# Binder substitutions against a carboxypeptidase-like regulatory domain-containing protein

Target sequence: MKPLPAYQWLIAVPALIFSTSEIYPGKPAEISGQIIHNETGQRIENAYIYIVSGEEEGLSDKNGRFTITTWQQLPVTLVIEHPRYKKKQVRTTNASEKQLIKLEPKNQ

Starting binder sequence: MLEDYDKVYKIQLGPYTFEVGIKKFGNRIKILVVYPEAPEYKFPVFVKRGSLKDMKEKLEKILKKYKERWDGSGSPEEIVDDLALFIYEEFEKQ

In silico complex, binder last:
């Protein structure tokens, strides 16, 4: 979601919000990275990535790379799922750094 | 509920009934395995896109094959994960 709609609109906001739009966040955060096998470094395609408590989602490409755009304030928790690998959660505090995400294969 | 999927299959495994939906998803096909009685038990599978008709037919055969081979064990959560992996592996065999 969103900026809180009621607090950004002329109709929903009391007179406490004045003149400047400098209180708006400006640009969304772009979280990117690469998903690899934890032991071999093999790039993992078709890994599904989503943000907890949001609708943001991504999918890793053939080189294991993904990008997710979010308006949520950091930190956010990414969840990474792939049928061959154990589920992993990664807390992301800094979107300016590319994430290197290592997945552990499901044994058996 | 799988209301926005192009086709939804039901597969009964012992006392449990699961739903498996298939739809286009960008340059991939998304297949969602879900246990409707506890929908937090779900797993999305993404595979290389082919003709939707052919992929529906293949998925149907995969589900039949899984049912024939299922050993009668597992909770709904475990079955969702196992079925999702089986589907992914079967599509990757091409």
């Amino acid at each position: 979601m969103k900026p809180l709609p009621a607090y950004q609109w002329l109709i929903a906001v009391p007179a406490l919000i004045f003149s400047t739009s400098e209180i708006y966040p400006g640009k969304p955060a772009e979280i990117s990275g690469q998903i690899i096998h934890n032991e071999t470094g093999q790039r993992i395609e078709n890994a599904y990535i989503y943000i907890v408590s949001g609708e943001e989602e991504g999918l890793s490409d053939k080189n294991g790379r993904f990008t997710i755009t979010t308006w949520q304030q950091l930190p956010v928790t990414l969840v990474i799922e792939h049928p061959r690998y154990k589920k992993k959660q990664v807390r992301t505090t800094n979107a300016s750094e590319k994430q290197l995400i290592k997945l552990e294969p499901k044994n058996q | 509920m799988l209301e926005d999927y192009d086709k939804v299959y039901k597969i009964q495994l012992g006392p449990y009934t699961f739903e498996v939906g298939i739809k286009k998803f960008g340059n991939r096909i998304k297949i969602l395995v879900v246990y409707p009685e506890a929908p937090e038990y779900k797993f999305p599978v993404f595979v290389k896109r082919g003709s939707l008709k052919d992929m529906k037919e293949k998925l149907e055969k995969i589900l039949k094959k899984y049912k024939e081979r299922w050993d009668g064990s597992g909770s709904p959560e475990e079955i969702v994960d196992d079925l999702a992996l089986f589907i992914y592996e079967e599509f990757e065999k091409q």

Every structure and binding effect described here is predicted by computation, not measured.

## Phe43 to Ser and Ala84 to Trp

Problem: The parent, meaning the best design so far, is initially the starting binder. Its Phe43, in strand 4, rests against target His82 and Pro83, while Ala84, in helix 2, grazes target Pro83. What happens when they become Ser and Trp, respectively?

Solution: The variant is predicted to bind much more weakly and has no reliable docked position. Serine gives up the aromatic surface and tryptophan may crowd the target proline, so either could be responsible.

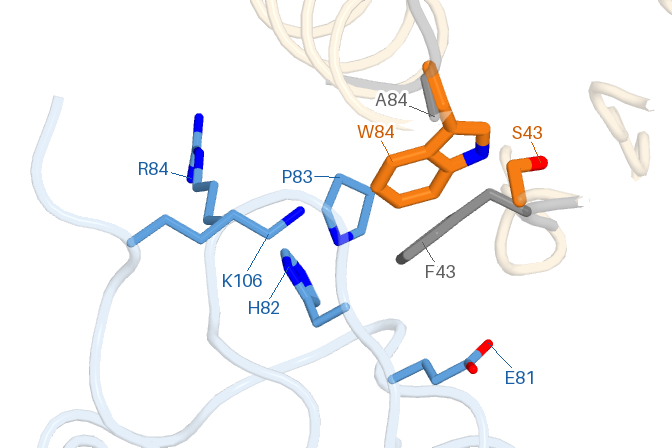
Phe43 to Ser and Ala84 to Trp, overlaid on the parent's pose near target His82, Pro83 and Arg84, with old side chains gray, new ones orange and target residues blue. In every panel, a dashed line is a polar contact in that particular model; some don't hold up in repeat predictions, and the text doesn't count them.

## Phe25 to Glu and Phe43 to Met

Problem: Binder Phe25, in strand 2, lies against target Glu57, and Phe43 against target His82 and Pro83. Can Glu and Met take their places?

Solution: Predicted binding is far weaker, and the placement is uncertain. The new glutamate may repel target Glu57, while flexible methionine may replace a flat ring poorly.

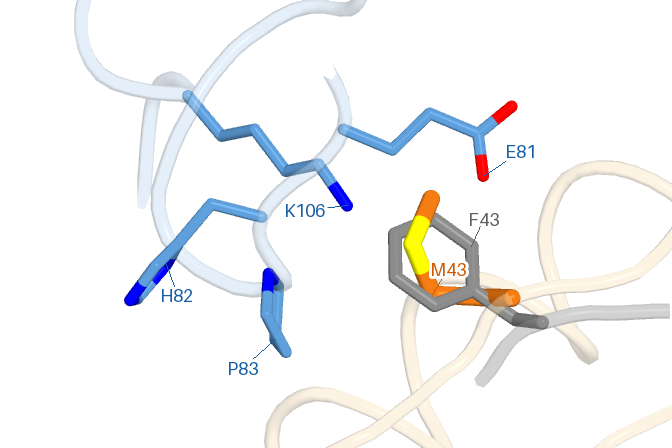
Phe43 to Met near target Glu81, His82, Pro83 and Lys106.

## Phe43 to Tyr and Phe46 to Val

Problem: In binder strand 4, Phe43 meets target His82 and Pro83, and Phe46 meets target Tyr48 and Leu59. How does a variant with Tyr43 and Val46 fare?

Solution: It is expected to be a much weaker binder, without a dependable pose. Valine may be too short to cover its hydrophobic patch, and tyrosine's hydroxyl may also fit poorly.

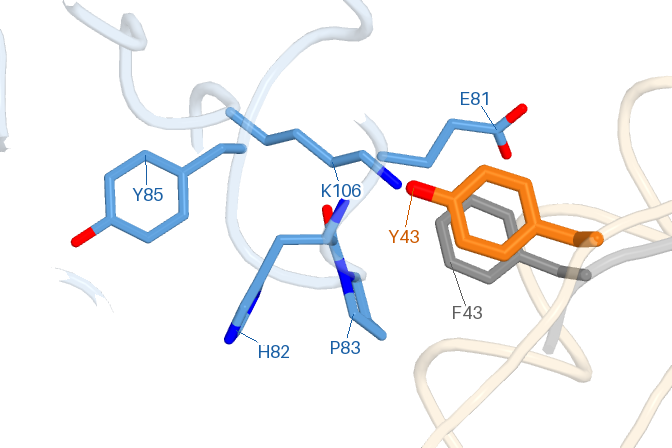
Phe43 to Tyr near target Glu81, His82, Pro83 and Tyr85.

## Pro36 to Lys and Lys67 to Glu

Problem: Neither binder Pro36, in a loop, nor Lys67, in helix 1, consistently touches the target. What do these substitutions do?

Solution: The variant is predicted to bind more tightly and becomes the parent. The new residues also lack steady target contacts, so the contacts do not explain the gain. An effect on the binder's own fold is possible.

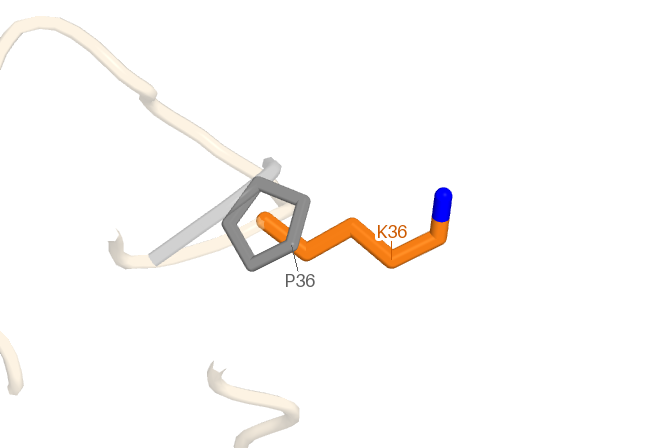
Pro36 to Lys, with no target residue close enough to be drawn.

## Lys30 to Arg and Glu92 to Ser

Problem: Binder Lys30, in strand 3, has no lasting target contact, and Glu92, in helix 2, only brushes target Arg84. What follows from substituting both?

Solution: The pair is predicted to be very harmful, leaving no trustworthy pose. Serine removes a negative charge near target Arg84, but such sparse contacts hardly explain so large a loss.

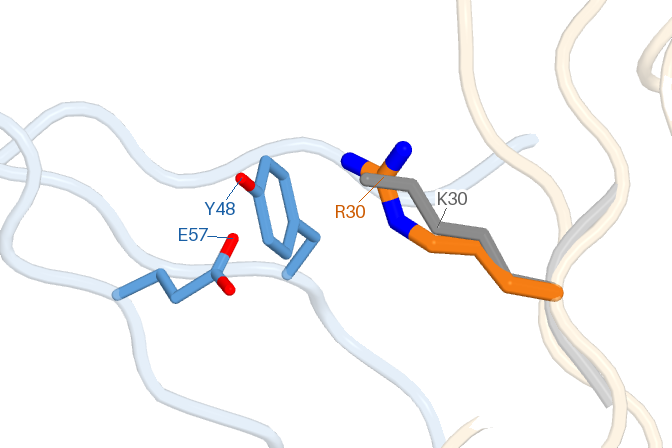
Lys30 to Arg, overlaid on the parent's pose near target Tyr48 and Glu57.

## Arg28 to Met and Tyr88 to His

Problem: Binder Arg28, in strand 3, forms a salt bridge with target Glu45, hydrogen-bonds to target Asn46 and the Ser60 backbone, and lies against target Leu59. Binder Tyr88, in helix 2, hydrogen-bonds to target His82 and covers the target's His82–Arg84 loop. How do Met and His compare?

Solution: Predicted binding is much weaker, with no well-defined complex. Methionine cannot supply arginine's charge or donate its hydrogen bonds, and histidine has less reach than tyrosine. Both changes plausibly contribute.

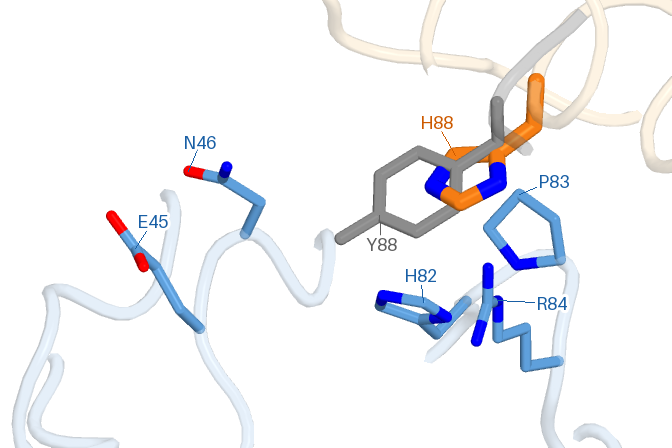
Tyr88 to His near target Asn46, His82, Pro83 and Arg84.

## Phe43 to Tyr and Tyr88 to Asp

Problem: In this parent, Phe43 touches target Glu81, His82 and Pro83, while Tyr88 lies along the same loop and hydrogen-bonds to target His82. What is the effect of Tyr43 with Asp88?

Solution: The combination is computed to be strongly unfavorable, and its docking is unreliable. Short, charged aspartate probably cannot cover the loop as a ring does. Tyr43 again has a partner substitution, so its own effect is unknown.

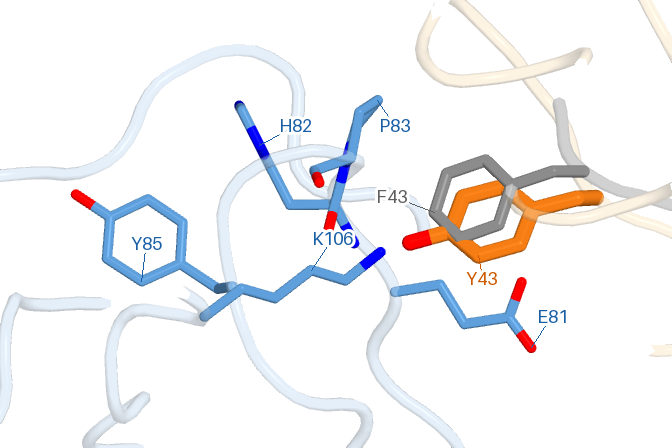
Phe43 to Tyr beside target Glu81, His82, Pro83 and Lys106.

## Phe43 to Ile and Asp81 to Phe

Problem: Binder Phe43 sits against target Glu81, His82 and Pro83, and binder Asp81, in helix 2, just reaches target Lys106. How does binding respond to Ile43 and Phe81?

Solution: The variant is predicted to bind far more weakly, with no convincing pose. Branched isoleucine may fit the loop less well than a flat ring, and phenylalanine offers target Lys106 no opposite charge.

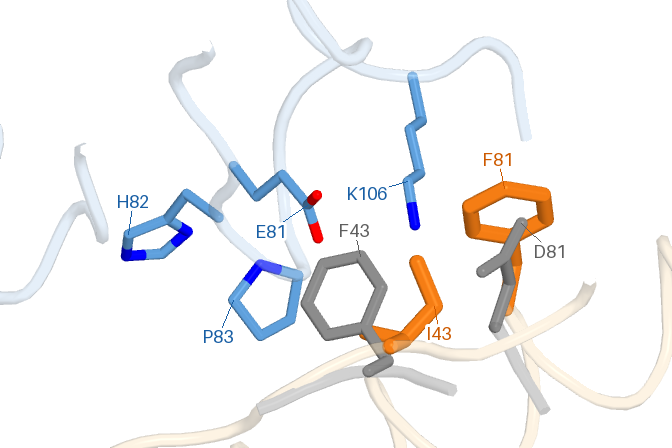
Phe43 to Ile and Asp81 to Phe near target Glu81, His82, Pro83 and Lys106.

## Arg28 to Lys and Phe43 to Glu

Problem: Binder Arg28 engages target Glu45, Asn46, Leu59 and the Ser60 backbone, while Phe43 contacts target Glu81, His82 and Pro83. What do Lys and Glu bring?

Solution: The variant is expected to be a weaker binder, though the drop is smaller than the earlier ones. Binder Lys28 keeps arginine's contacts except the hydrogen bond to target Ser60. Binder Glu43 forms a salt bridge with target Lys106 but sits near the like-charged target Glu81. The new bridge apparently cannot offset the repulsion and lost contacts.

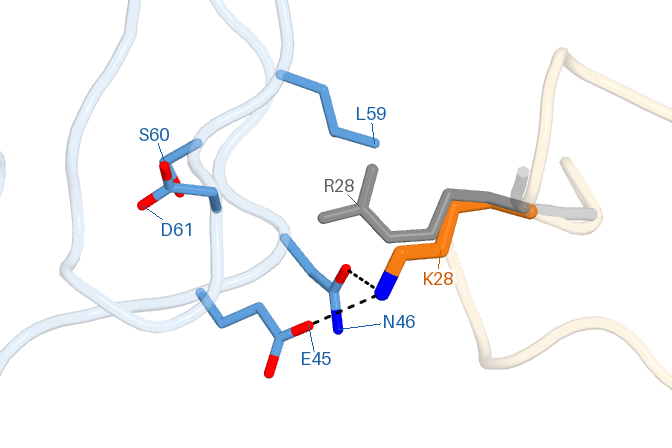
Arg28 to Lys among target Glu45, Asn46, Leu59 and Ser60.

## Gly26 to Lys and Asp81 to Glu

Problem: Binder Gly26, in a loop, makes no regular target contact, and Asp81 only skims target Lys106. What results from lengthening both?

Solution: Predicted binding is stronger, and this variant becomes the parent. Binder Glu81 forms a salt bridge with target Lys106, probably because its extra methylene brings the charge within reach. Binder Lys26 lightly touches target Glu57 and Gly58 and may add some attraction. Neither substitution can be credited alone.

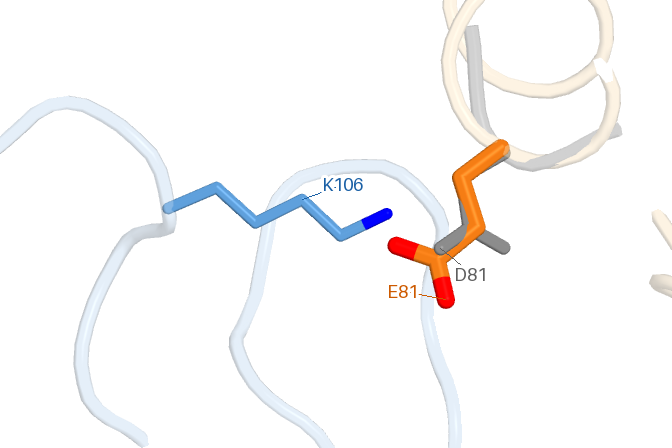
Asp81 to Glu beside target Lys106.

## Lys48 to Ile and Glu89 to Gly

Problem: Binder Lys48, in a loop, has no steady target partner, while Glu89, in helix 2, forms a salt bridge with target Arg84. How do Ile and Gly perform?

Solution: Together they are computed to be highly unfavorable. Binder Ile48 grazes target Glu45 and Asn46, and Gly89 scarcely reaches target Arg84, which now pairs with binder Glu92. That replacement bridge seems insufficient, and glycine may also loosen the helix.

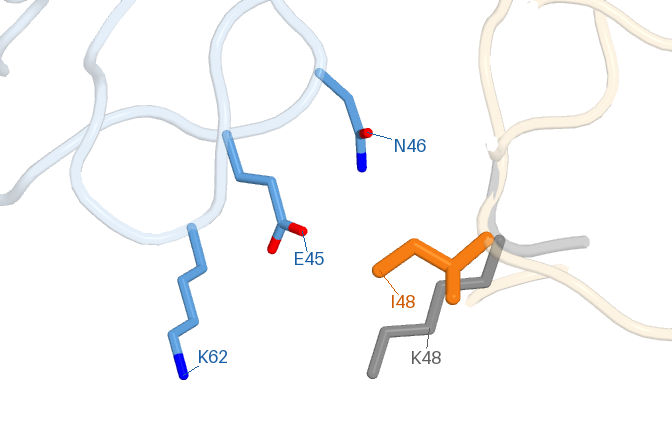
Lys48 to Ile near target Glu45, Asn46 and Lys62.

## Lys48 to Val and Glu89 to Arg

Problem: The parent still has Lys48 without a steady target contact and Glu89 paired with target Arg84. What about Val and Arg here?

Solution: This variant is predicted to bind much more weakly. Binder Val48 gains no lasting contact, and Arg89 puts a positive charge near target Arg84, which again bridges to binder Glu92. Both variants at these positions suggest that Glu89 matters, although both also lose Lys48.

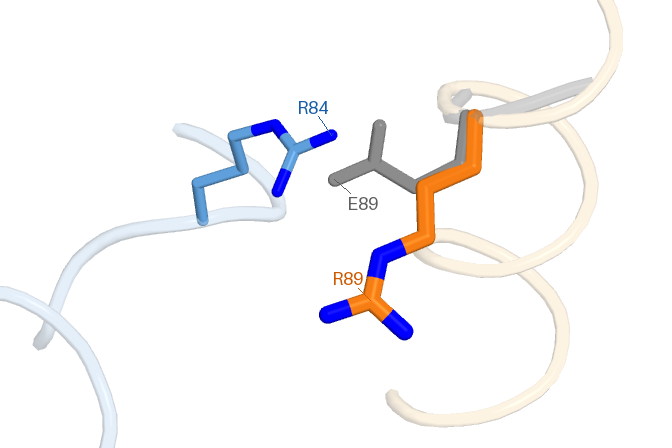
Glu89 to Arg beside target Arg84.

## Val45 to Met and Phe46 to Tyr

Problem: In binder strand 4, Val45 touches target Pro83, and Phe46 lies against target Tyr48 and Leu59. What happens when both grow slightly?

Solution: Predicted binding is far weaker. Yet both new residues keep the old partners, binder Tyr46 also touches target Asn46, and binder Tyr88 gains a hydrogen bond to that asparagine. The contacts do not account for the loss, though the added bulk could strain a close fit.

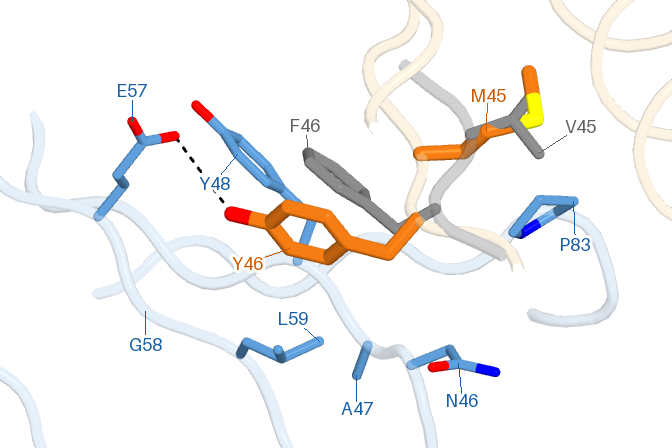
Val45 to Met and Phe46 to Tyr near target Asn46, Tyr48, Leu59 and Pro83.

## Lys26 to Glu and Arg28 to Ile

Problem: Binder Lys26 brushes target Glu57 and Gly58. Binder Arg28 pairs with target Glu45, hydrogen-bonds to target Asn46 and rests on target Leu59. What is the effect of Glu26 with Ile28?

Solution: The substitutions are predicted to be severely harmful, and no reliable pose emerges. Both remove positive charge facing acidic target residues. Glutamate may repel target Glu57, and isoleucine cannot reproduce arginine's polar bonds.

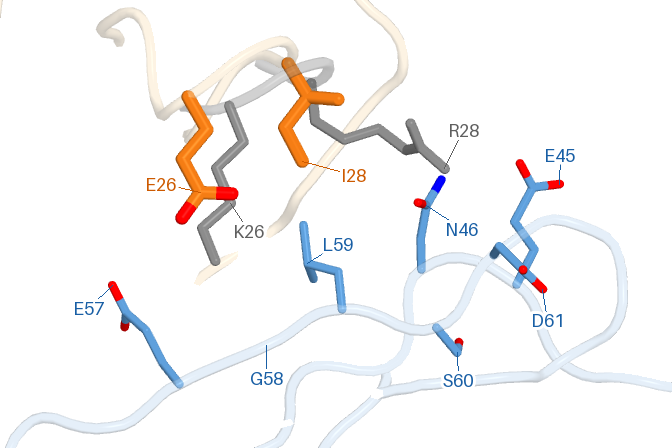
Lys26 to Glu and Arg28 to Ile near target Glu45, Asn46, Glu57 and Leu59.

## Phe43 to His and Ala84 to Phe

Problem: Binder Phe43 rests on target His82 and Pro83, and Ala84 just touches target Pro83. How does the binder fare with His43 and Phe84?

Solution: It is expected to be a much weaker binder, and its placement is doubtful. Histidine is smaller and more polar than the ring it replaces. Phenylalanine at 84, like tryptophan earlier, may crowd target Pro83, but both come with a change at 43.

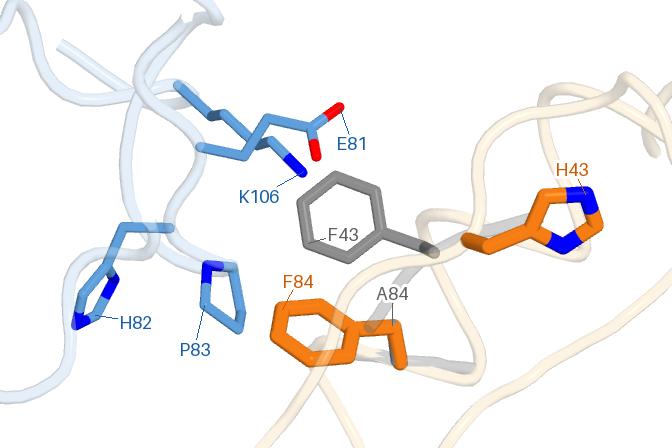
Phe43 to His and Ala84 to Phe, overlaid on the parent's pose near target Glu81, His82 and Pro83.

## Glu81 to Tyr and Glu92 to Trp

Problem: In binder helix 2, Glu81 forms a salt bridge with target Lys106, and Glu92 grazes target Asn46 and Arg84. What do aromatic side chains do here?

Solution: The variant is predicted to bind far more weakly. Binder Tyr81 hardly reaches target Lys106, while Trp92 settles against target Asn46 and binder Phe43 picks up target Glu81. The added packing probably cannot repay the loss of negative charge near the target's lysine and arginine.

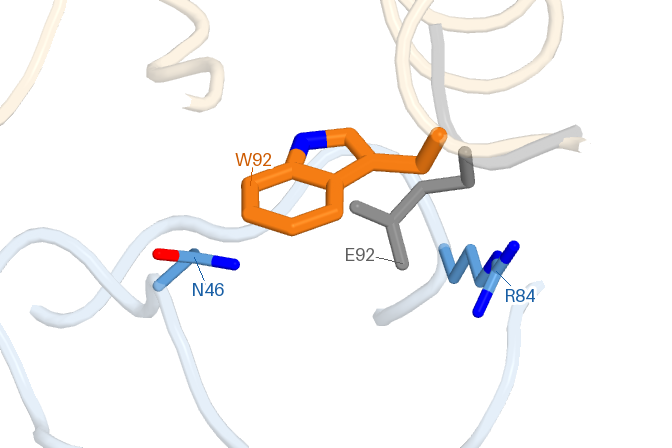
Glu92 to Trp near target Asn46 and Arg84.

## The best design and what the target wants

The best design carries Gly26 to Lys, Pro36 to Lys, Lys67 to Glu and Asp81 to Glu. It is predicted to bind much more tightly than the starting binder, with a confidently modelled interface.

Final binder sequence: MLEDYDKVYKIQLGPYTFEVGIKKFKNRIKILVVYKEAPEYKFPVFVKRGSLKDMKEKLEKILKKYEERWDGSGSPEEIVEDLALFIYEEFEKQ

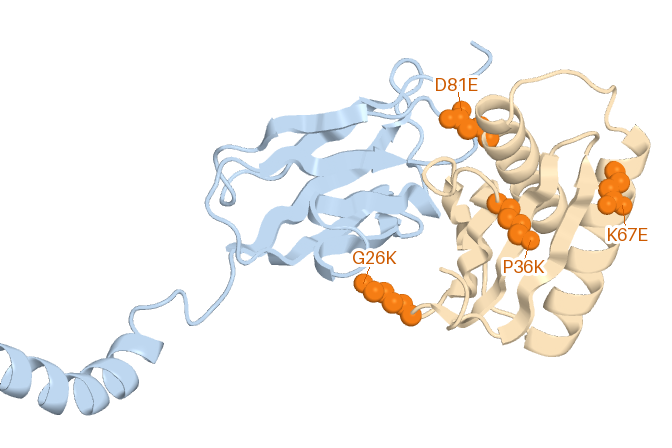
The whole final complex, with the target pale blue, the binder pale orange and side chains that differ from the start as orange spheres.

The predictions favor a hydrophobic and aromatic center. Binder Phe43, Val45, Leu85 and Tyr88 cover the target's His82–Arg84 loop, with Tyr88 also hydrogen-bonding to target His82. Binder Pro44 and Phe46 meet target Tyr48, while Phe46 and Phe25 lie against target Leu59, and Phe25 also against target Glu57.

Around this center, they favor long, complementary charges: binder Arg28 for target Glu45 and Asn46, binder Glu81 for target Lys106, and binder Glu89 for target Arg84. Binder Lys26 near target Glu57 and Glu92 near target Arg84 may support this pattern.

They disfavor replacing the binder's interface rings, removing or reversing these charges, and adding bulk at binder positions 45, 46 or 84. Because every variant changes two residues, these preferences are inferences from pairs, and extra contacts alone do not guarantee stronger predicted binding.